The binder covered a patch of helices, strands and a loop on the surface of an ABM domain-containing protein from Pseudomonadota.

Target sequence: MKNEITCVFHLAVNDGQFPAFKELVSRVVEATSKEPGTLSYVYSICDDQKTAHIVERYRQQDVVSHVDITFAPFAEAFLSLVTITGLTVYGEPDDEIRARLNPFGAVYMKPFDGFTR

Starting antibody Fv: VH: QVQLQESGPGLVKPSETLSLTCTVSGGSIDDYDYAWGWIRQPPGKGLEWIGSIAVFSNKFYNPSLKSRVTISVDTSKNQFSLKMNSMTAADTAVYYCARGRFGESDDGSGQTYMHLDYWGQGTLVTVSS VL: QSALTQPPSVSGAPGQRVAISCTGSSANIGAGKAVHWYQQLPRTAPKLLIYGNKNRASGVPDRFSGSQSGTSASLVITGLQPEDEADYFCQSQGDVIFTAVFGTGTKVTVL

Predicted structure:
Amino acid sequence: MKNEITCVFHLAVNDGQFPAFKELVSRVVEATSKEPGTLSYVYSICDDQKTAHIVERYRQQDVVSHVDITFAPFAEAFLSLVTITGLTVYGEPDDEIRARLNPFGAVYMKPFDGFTR
Amino acid sequence: QVQLQESGPGLVKPSETLSLTCTVSGGSIDDYDYAWGWIRQPPGKGLEWIGSIAVFSNKFYNPSLKSRVTISVDTSKNQFSLKMNSMTAADTAVYYCARGRFGESDDGSGQTYMHLDYWGQGTLVTVSS
Amino acid sequence: QSALTQPPSVSGAPGQRVAISCTGSSANIGAGKAVHWYQQLPRTAPKLLIYGNKNRASGVPDRFSGSQSGTSASLVITGLQPEDEADYFCQSQGDVIFTAVFGTGTKVTVL
Repeated sequence: MKNEITCVFHLAVNDGQFPAFKELVSRVVEATSKEPGTLSYVYSICDDQKTAHIVERYRQQDVVSHVDITFAPFAEAFLSLVTITGLTVYGEPDDEIRARLNPFGAVYMKPFDGFTR
Repeated sequence: QVQLQESGPGLVKPSETLSLTCTVSGGSIDDYDYAWGWIRQPPGKGLEWIGSIAVFSNKFYNPSLKSRVTISVDTSKNQFSLKMNSMTAADTAVYYCARGRFGESDDGSGQTYMHLDYWGQGTLVTVSS
Repeated sequence: QSALTQPPSVSGAPGQRVAISCTGSSANIGAGKAVHWYQQLPRTAPKLLIYGNKNRASGVPDRFSGSQSGTSASLVITGLQPEDEADYFCQSQGDVIFTAVFGTGTKVTVL
């Protein structure tokens, strides 16, 4: 957990848009998979195809490049298909990371106990 | 320096649709670091938030107005717009556009917030036959 | 519909202190939702005065201060001046961060 940032995005999939979202997400995941500092990047969906979460785990130094370089080309299309309803950020992100995450409505939480493998 | 300017008709007939545009200069509307909103103020009354676009294309509306409001963006013109259907005399107001800016609470809660840091000058819309 | 209540008016003589309350609930201000304040001079658009409960916007003099406690927030003007005669509105978030709810507004009169 030291020097790692975990983000949980809460998304509402716009009415009827899950097939398009799934197709776009496959491209986003492929691009993201090439980032060595992205340790986990998982999209999950409820059975009604309306509520989705993303659980993302990064080395701290790699968050900005994910946002600015890898995700940016997809951002407009992505946000046309889903509505962001929340973001929780675990770790101790620096000011540069916070500047990128604040516009998504981040709530920051500092880990105090636990482990990751 | 960012500036916002409302434009549109000053007079709308009852039951018709209001259409307003906000032109942004000195900044880019497709900068998803900001939100873009509409607020109205009936003469001599308080402020009412109508809706906003945040994170580029996510739209949020006042629940009391949601059924008749649409907000949209035209990035090529650096503009965002308000449409409000079924206008009545109660909708007579000054309409403002504004920019939303995000910040972090410093109270230990870990929360972020959104405030309206730049406002247009407002445009009076009168609903009258 | 208003979720935040302000007194309709307050008044003070030049040099005095006035305070404007913004009363919400345990679901908003009491849950740590930040409060912002706007000044609206006669026949002008609102202008950001205080954000994040207590931060002054650029160019706002030190005599304006904001605070929050419990389910309420407060804007204090010390050393009241004639140019402070205006309407003042608090604002916090609605259901989610991207939404807004305004207070009922307070007219400040300088005697």

Numbering is sequential along each chain, and binder residues carry the label VH or VL. At the start, CDR-H2 met the target around L79 to I84, CDR-H3 ran between R98 and Y108, and CDR-H1 and CDR-L3 rested against the loop around target F104. Each mutant was built on the template, the best design up to that point. However plausible, all structures and binding effects here were computed, not measured.

## VH F56N and S57V

Per the model, VH F56N with S57V probably impaired recognition of the target. In CDR-H2, VH F56 had only grazed target L79, and asparagine found no steady contact. VH S57 had hydrogen-bonded to the backbone of target L79, whereas valine, lacking a hydroxyl, leaned against L79 and S80. Either the lost ring or the lost bond could have been responsible.

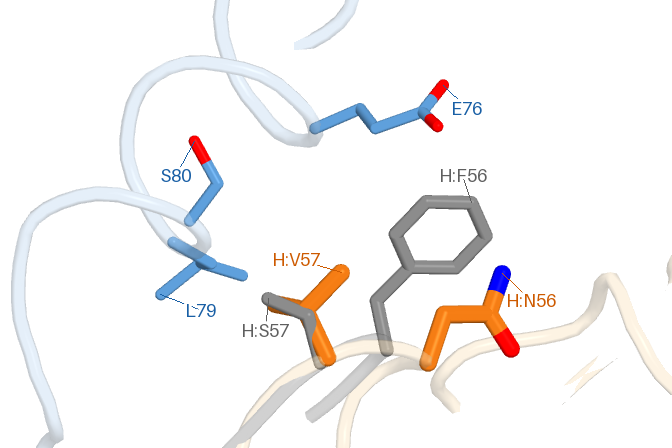
VH F56N and S57V near target E76, L79 and S80, with old side chains gray, new ones orange and target residues blue. In every panel, a dashed line is a polar contact in that particular model; some don't hold up in repeat predictions, and the text doesn't count them.

## VH F102V and E104Y

On this prediction, VH F102V with E104Y would make binding much weaker. In CDR-H3, VH F102 had covered target N102 and P103, while VH E104 had formed a salt bridge with target R98, hydrogen-bonded to N102 and touched Y108. The mutant could not be placed reliably, perhaps because a broad ring and a complementary charge disappeared together.

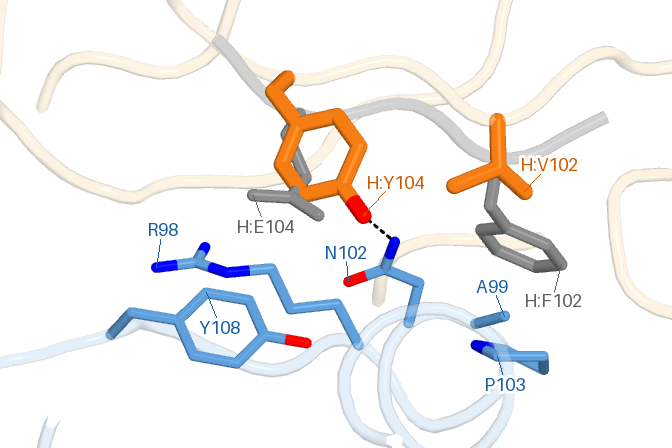
VH F102V and E104Y with target R98, N102, P103 and Y108.

## VH T112I

Modeling suggested that, upon VH T112I, the binder lost much of its affinity. This CDR-H3 threonine had nestled against target N102 and A106, hydrogen-bonding to the latter's backbone through both main chain and side chain. Isoleucine gave no trustworthy pose, and its extra bulk may have crowded this close approach.

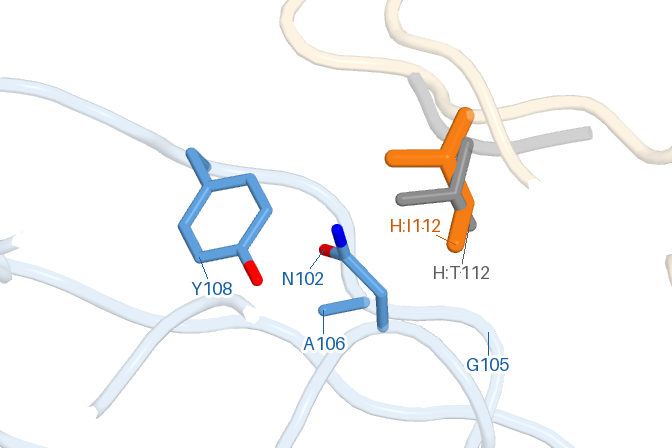
VH T112I beside target N102, G105, A106 and Y108.

## VH S109G and VL I97V

Per the model, VH S109G with VL I97V probably impaired recognition severely. VH position 109, in CDR-H3, still brushed target V107, and the shortened CDR-L3 side chain still lay against target G105. The contacts did not explain the loss.

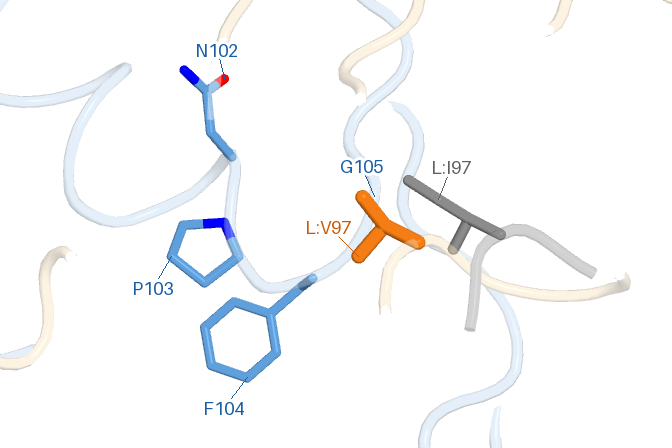
VL I97V beside target N102, P103, F104 and G105.

## VH E104W

On this prediction, VH E104W would make binding far weaker. Tryptophan could not reproduce the glutamate's salt bridge with target R98, and no dependable pose emerged. Together with the earlier tyrosine-bearing mutant, this suggested that the site suited a slender acid better than a large aromatic.

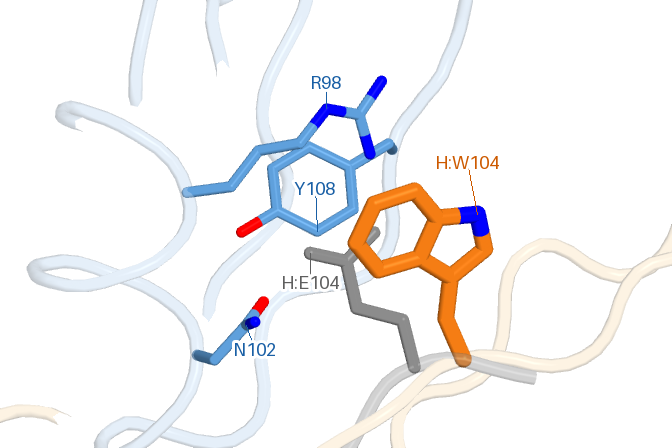
VH E104W with target R98, N102 and Y108.

## VH N58Y

Modeling suggested that, upon VH N58Y, the binder gained affinity, and this mutant became the template. The CDR-H2 asparagine had touched target T83 and hydrogen-bonded to the backbone of L79, V82 and I84. Tyrosine kept a bond to target I84 and laid its ring against L79, I84 and F104, a hydrophobic cluster that probably rewarded being covered.

Elsewhere, VH Y32 gained contacts with target V67 and R100 and a hydrogen bond to D68. VH V55 and VL F98 left target F104, and VH F60 left target T83.

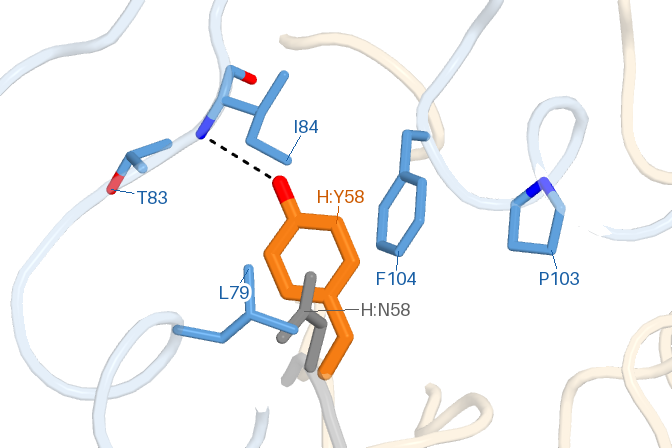
VH N58Y near target L79, I84 and F104, with the old binder laid onto the new pose.

## VH D33L and G110W

Per the model, VH D33L with G110W probably impaired recognition greatly. VH position 33, in CDR-H1, only skimmed target A99 before and after. VH G110 had shared a main-chain hydrogen bond with target Y108, which tryptophan traded for glancing contacts, and VH Y58 lost its bond to target I84. Disturbed CDR-H3 backbone pairing was a plausible cause, although neither swap was tested alone.

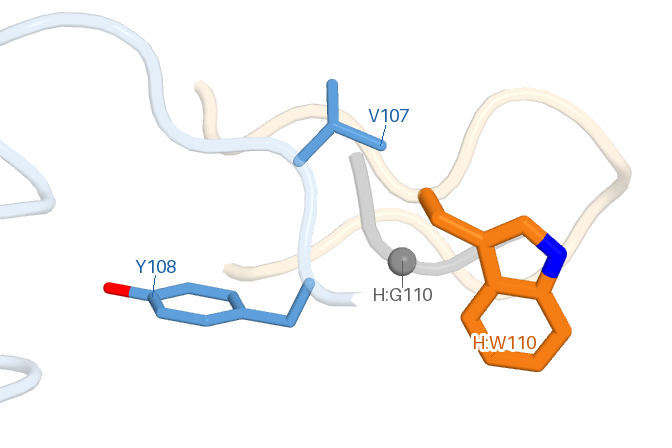
VH G110W beside target V107 and Y108.

## VH F60Y

On this prediction, VH F60Y would leave binding about the same, so it was not kept. The CDR-H2 phenylalanine had hardly reached target P103, and the added hydroxyl hydrogen-bonded to that residue's backbone. Possibly offsetting this, VH Y32 drew away from target V67, and VH F56 from target F104.

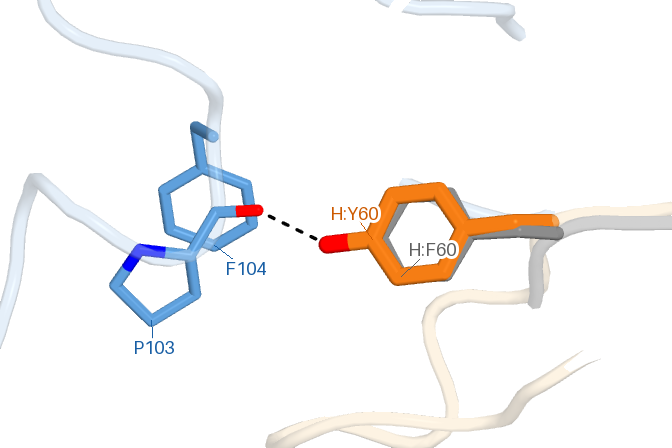
VH F60Y beside target P103 and F104.

## VH T112L

Modeling suggested that VH T112L cost the binder a great deal of affinity. Leucine still touched target N102 and A106 but lost the hydrogen bonds to A106. VH E104 also lost its bond to target N102 and its contact with Y108. As with isoleucine, a larger side chain seemed to fit poorly.

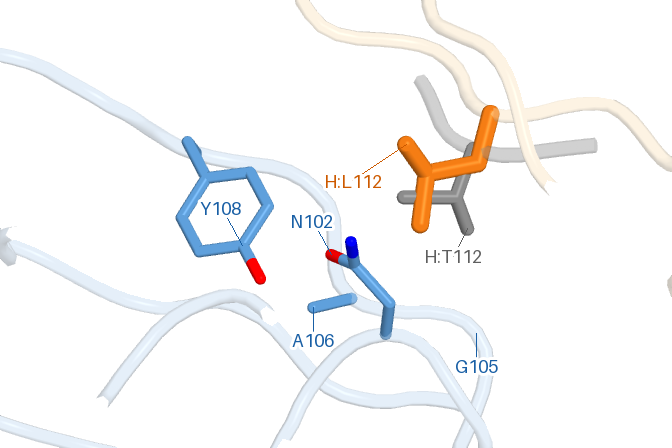
VH T112L with target N102, G105, A106 and Y108.

## VH F102M and Q111V

Per the model, VH F102M with Q111V probably impaired recognition. Methionine kept the ring's contacts with target N102 and P103, and valine, like glutamine, only brushed target A106 and V107. Farther away, VH Y32 and F56 left target V67 and VH Y58 stopped packing against target I84, although VH F60 regained target T83. The cost may therefore have been indirect.

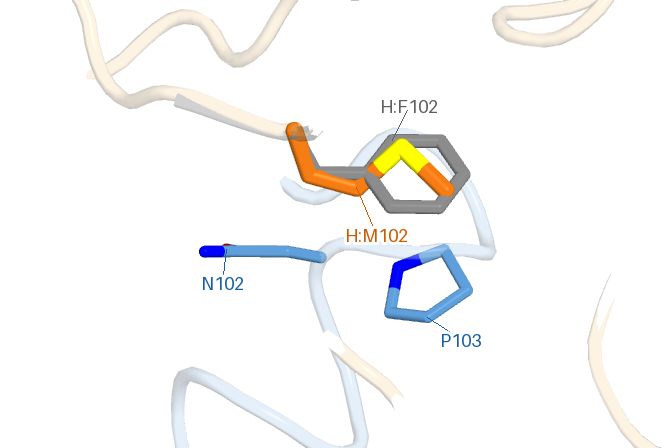
VH F102M beside target N102 and P103.

## VH Y58G and G110P

On this prediction, VH Y58G with G110P would weaken binding sharply. Glycine gave up the tyrosine's hold on target L79, I84 and F104. Proline, which has no backbone NH, touched target V107 but lost the bond to Y108. The pose shifted, with CDR-H2 making new contacts along target T83 to T85. Both swaps plausibly removed an anchor.

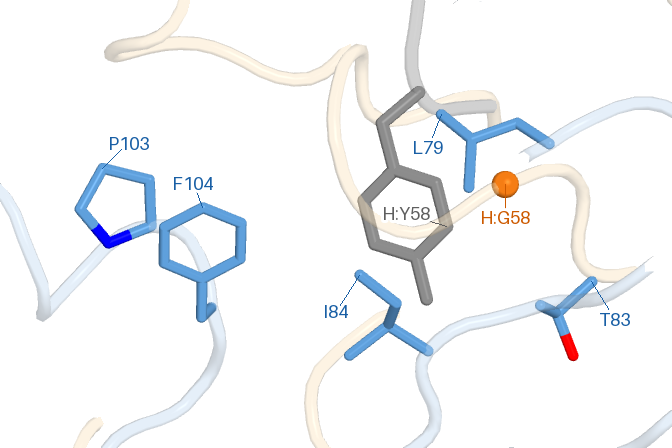
VH Y58G with target L79, T83, I84 and F104.

## VH Y32K

Modeling suggested that, upon VH Y32K, the binder roughly retained its affinity, and the template stayed unchanged. The CDR-H1 tyrosine had contacted target V67 and R100 and hydrogen-bonded to D68. Lysine merely grazed target D68 and P103, without forming a salt bridge, so the tyrosine's contacts appeared dispensable.

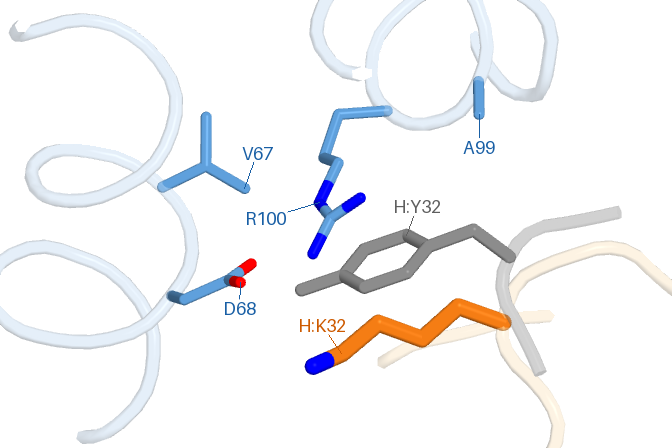
VH Y32K near target V67, D68, A99 and R100.

## VH T112V

Per the model, VH T112V probably left recognition intact, and it was not carried forward. Valine sat against target G105, A106 and Y108 without threonine's hydrogen bonds. VH E104 lost its bond to target N102, and VH Y58 its packing against target I84. Valine is close to threonine in size, so bulk explained the isoleucine and leucine results better than missing bonds did.

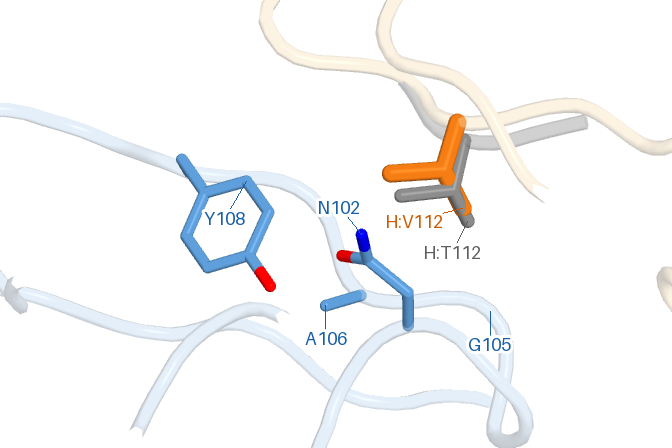
VH T112V with target N102, G105, A106 and Y108.

## VH F60N and Q111M

On this prediction, VH F60N with Q111M would make binding stronger, and both swaps entered the template. Asparagine gave up the ring's faint contact with target P103, while methionine skimmed target A106 and V107 as glutamine had. VL F98 returned to target F104, and VH Y32 left target V67. The local contacts did not explain the gain, and neither swap could be credited alone.

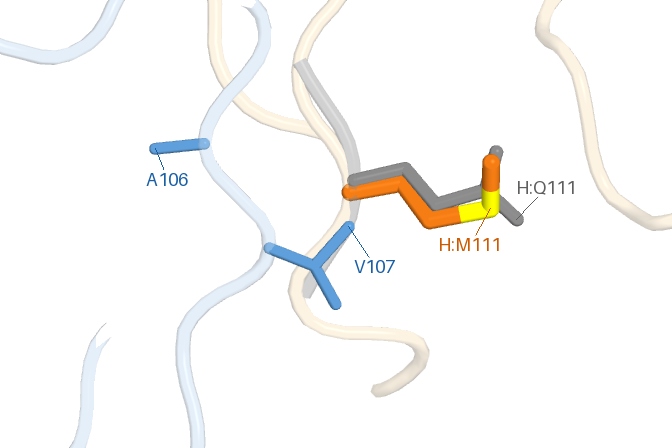
VH Q111M beside target A106 and V107.

## VH Y32G and T112V

Modeling suggested that, upon VH Y32G with T112V, the binder lost affinity. Glycine gave up the bond to target D68 and contacts with A99 and R100. Valine kept threonine's packing but not its bonds to target A106. VL F98 also released target P103 to G105, although VL I97 reached target F104. Valine's earlier tolerance pointed toward the glycine, but that result came from a different template.

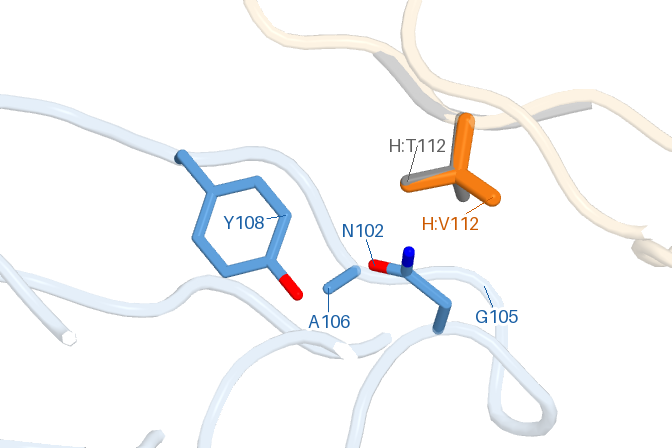
VH T112V near target N102, G105, A106 and Y108.

## The resulting design

The best design carried VH N58Y, F60N and Q111M. It had a confidently modeled interface and was predicted to bind far better than the starting Fv.

Final sequence: VH: QVQLQESGPGLVKPSETLSLTCTVSGGSIDDYDYAWGWIRQPPGKGLEWIGSIAVFSYKNYNPSLKSRVTISVDTSKNQFSLKMNSMTAADTAVYYCARGRFGESDDGSGMTYMHLDYWGQGTLVTVSS VL: QSALTQPPSVSGAPGQRVAISCTGSSANIGAGKAVHWYQQLPRTAPKLLIYGNKNRASGVPDRFSGSQSGTSASLVITGLQPEDEADYFCQSQGDVIFTAVFGTGTKVTVL

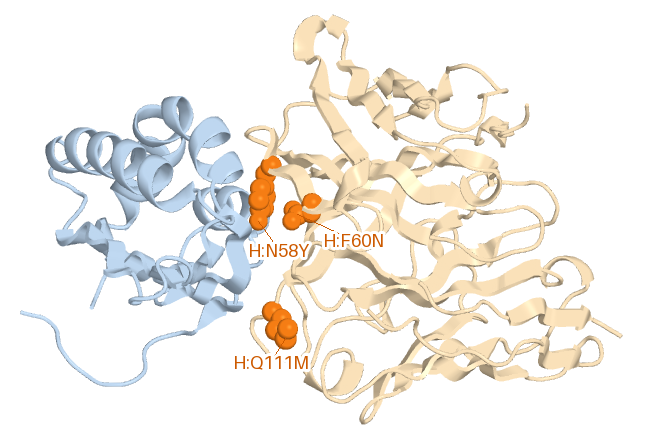
The final complex, with the target pale blue, the binder pale orange and side chains that differ from the start as orange spheres.

## What this target wanted

The predictions favored tyrosine at VH 58, covering target L79, I84 and F104, with VH F56 nearby against target V67, A72, A75 and F104. In CDR-H3, they favored glutamate at VH 104, facing target R98, and a small branched residue, threonine or valine, at VH 112. Less directly, paired swaps supported phenylalanine at VH 102, glycine at VH 110 for backbone pairing with target Y108, and VH N60 together with M111. VL F98 completed the modeled interface over target P103 to G105.

VH 32 tolerated lysine, though glycine was suspect. The predictions argued against large aromatics at VH 104, leucine or isoleucine at VH 112, and trimming VH S109 and VL I97 together. Overall, they favored covering the hydrophobic cluster while keeping CDR-H3 compact where it met the target's backbone.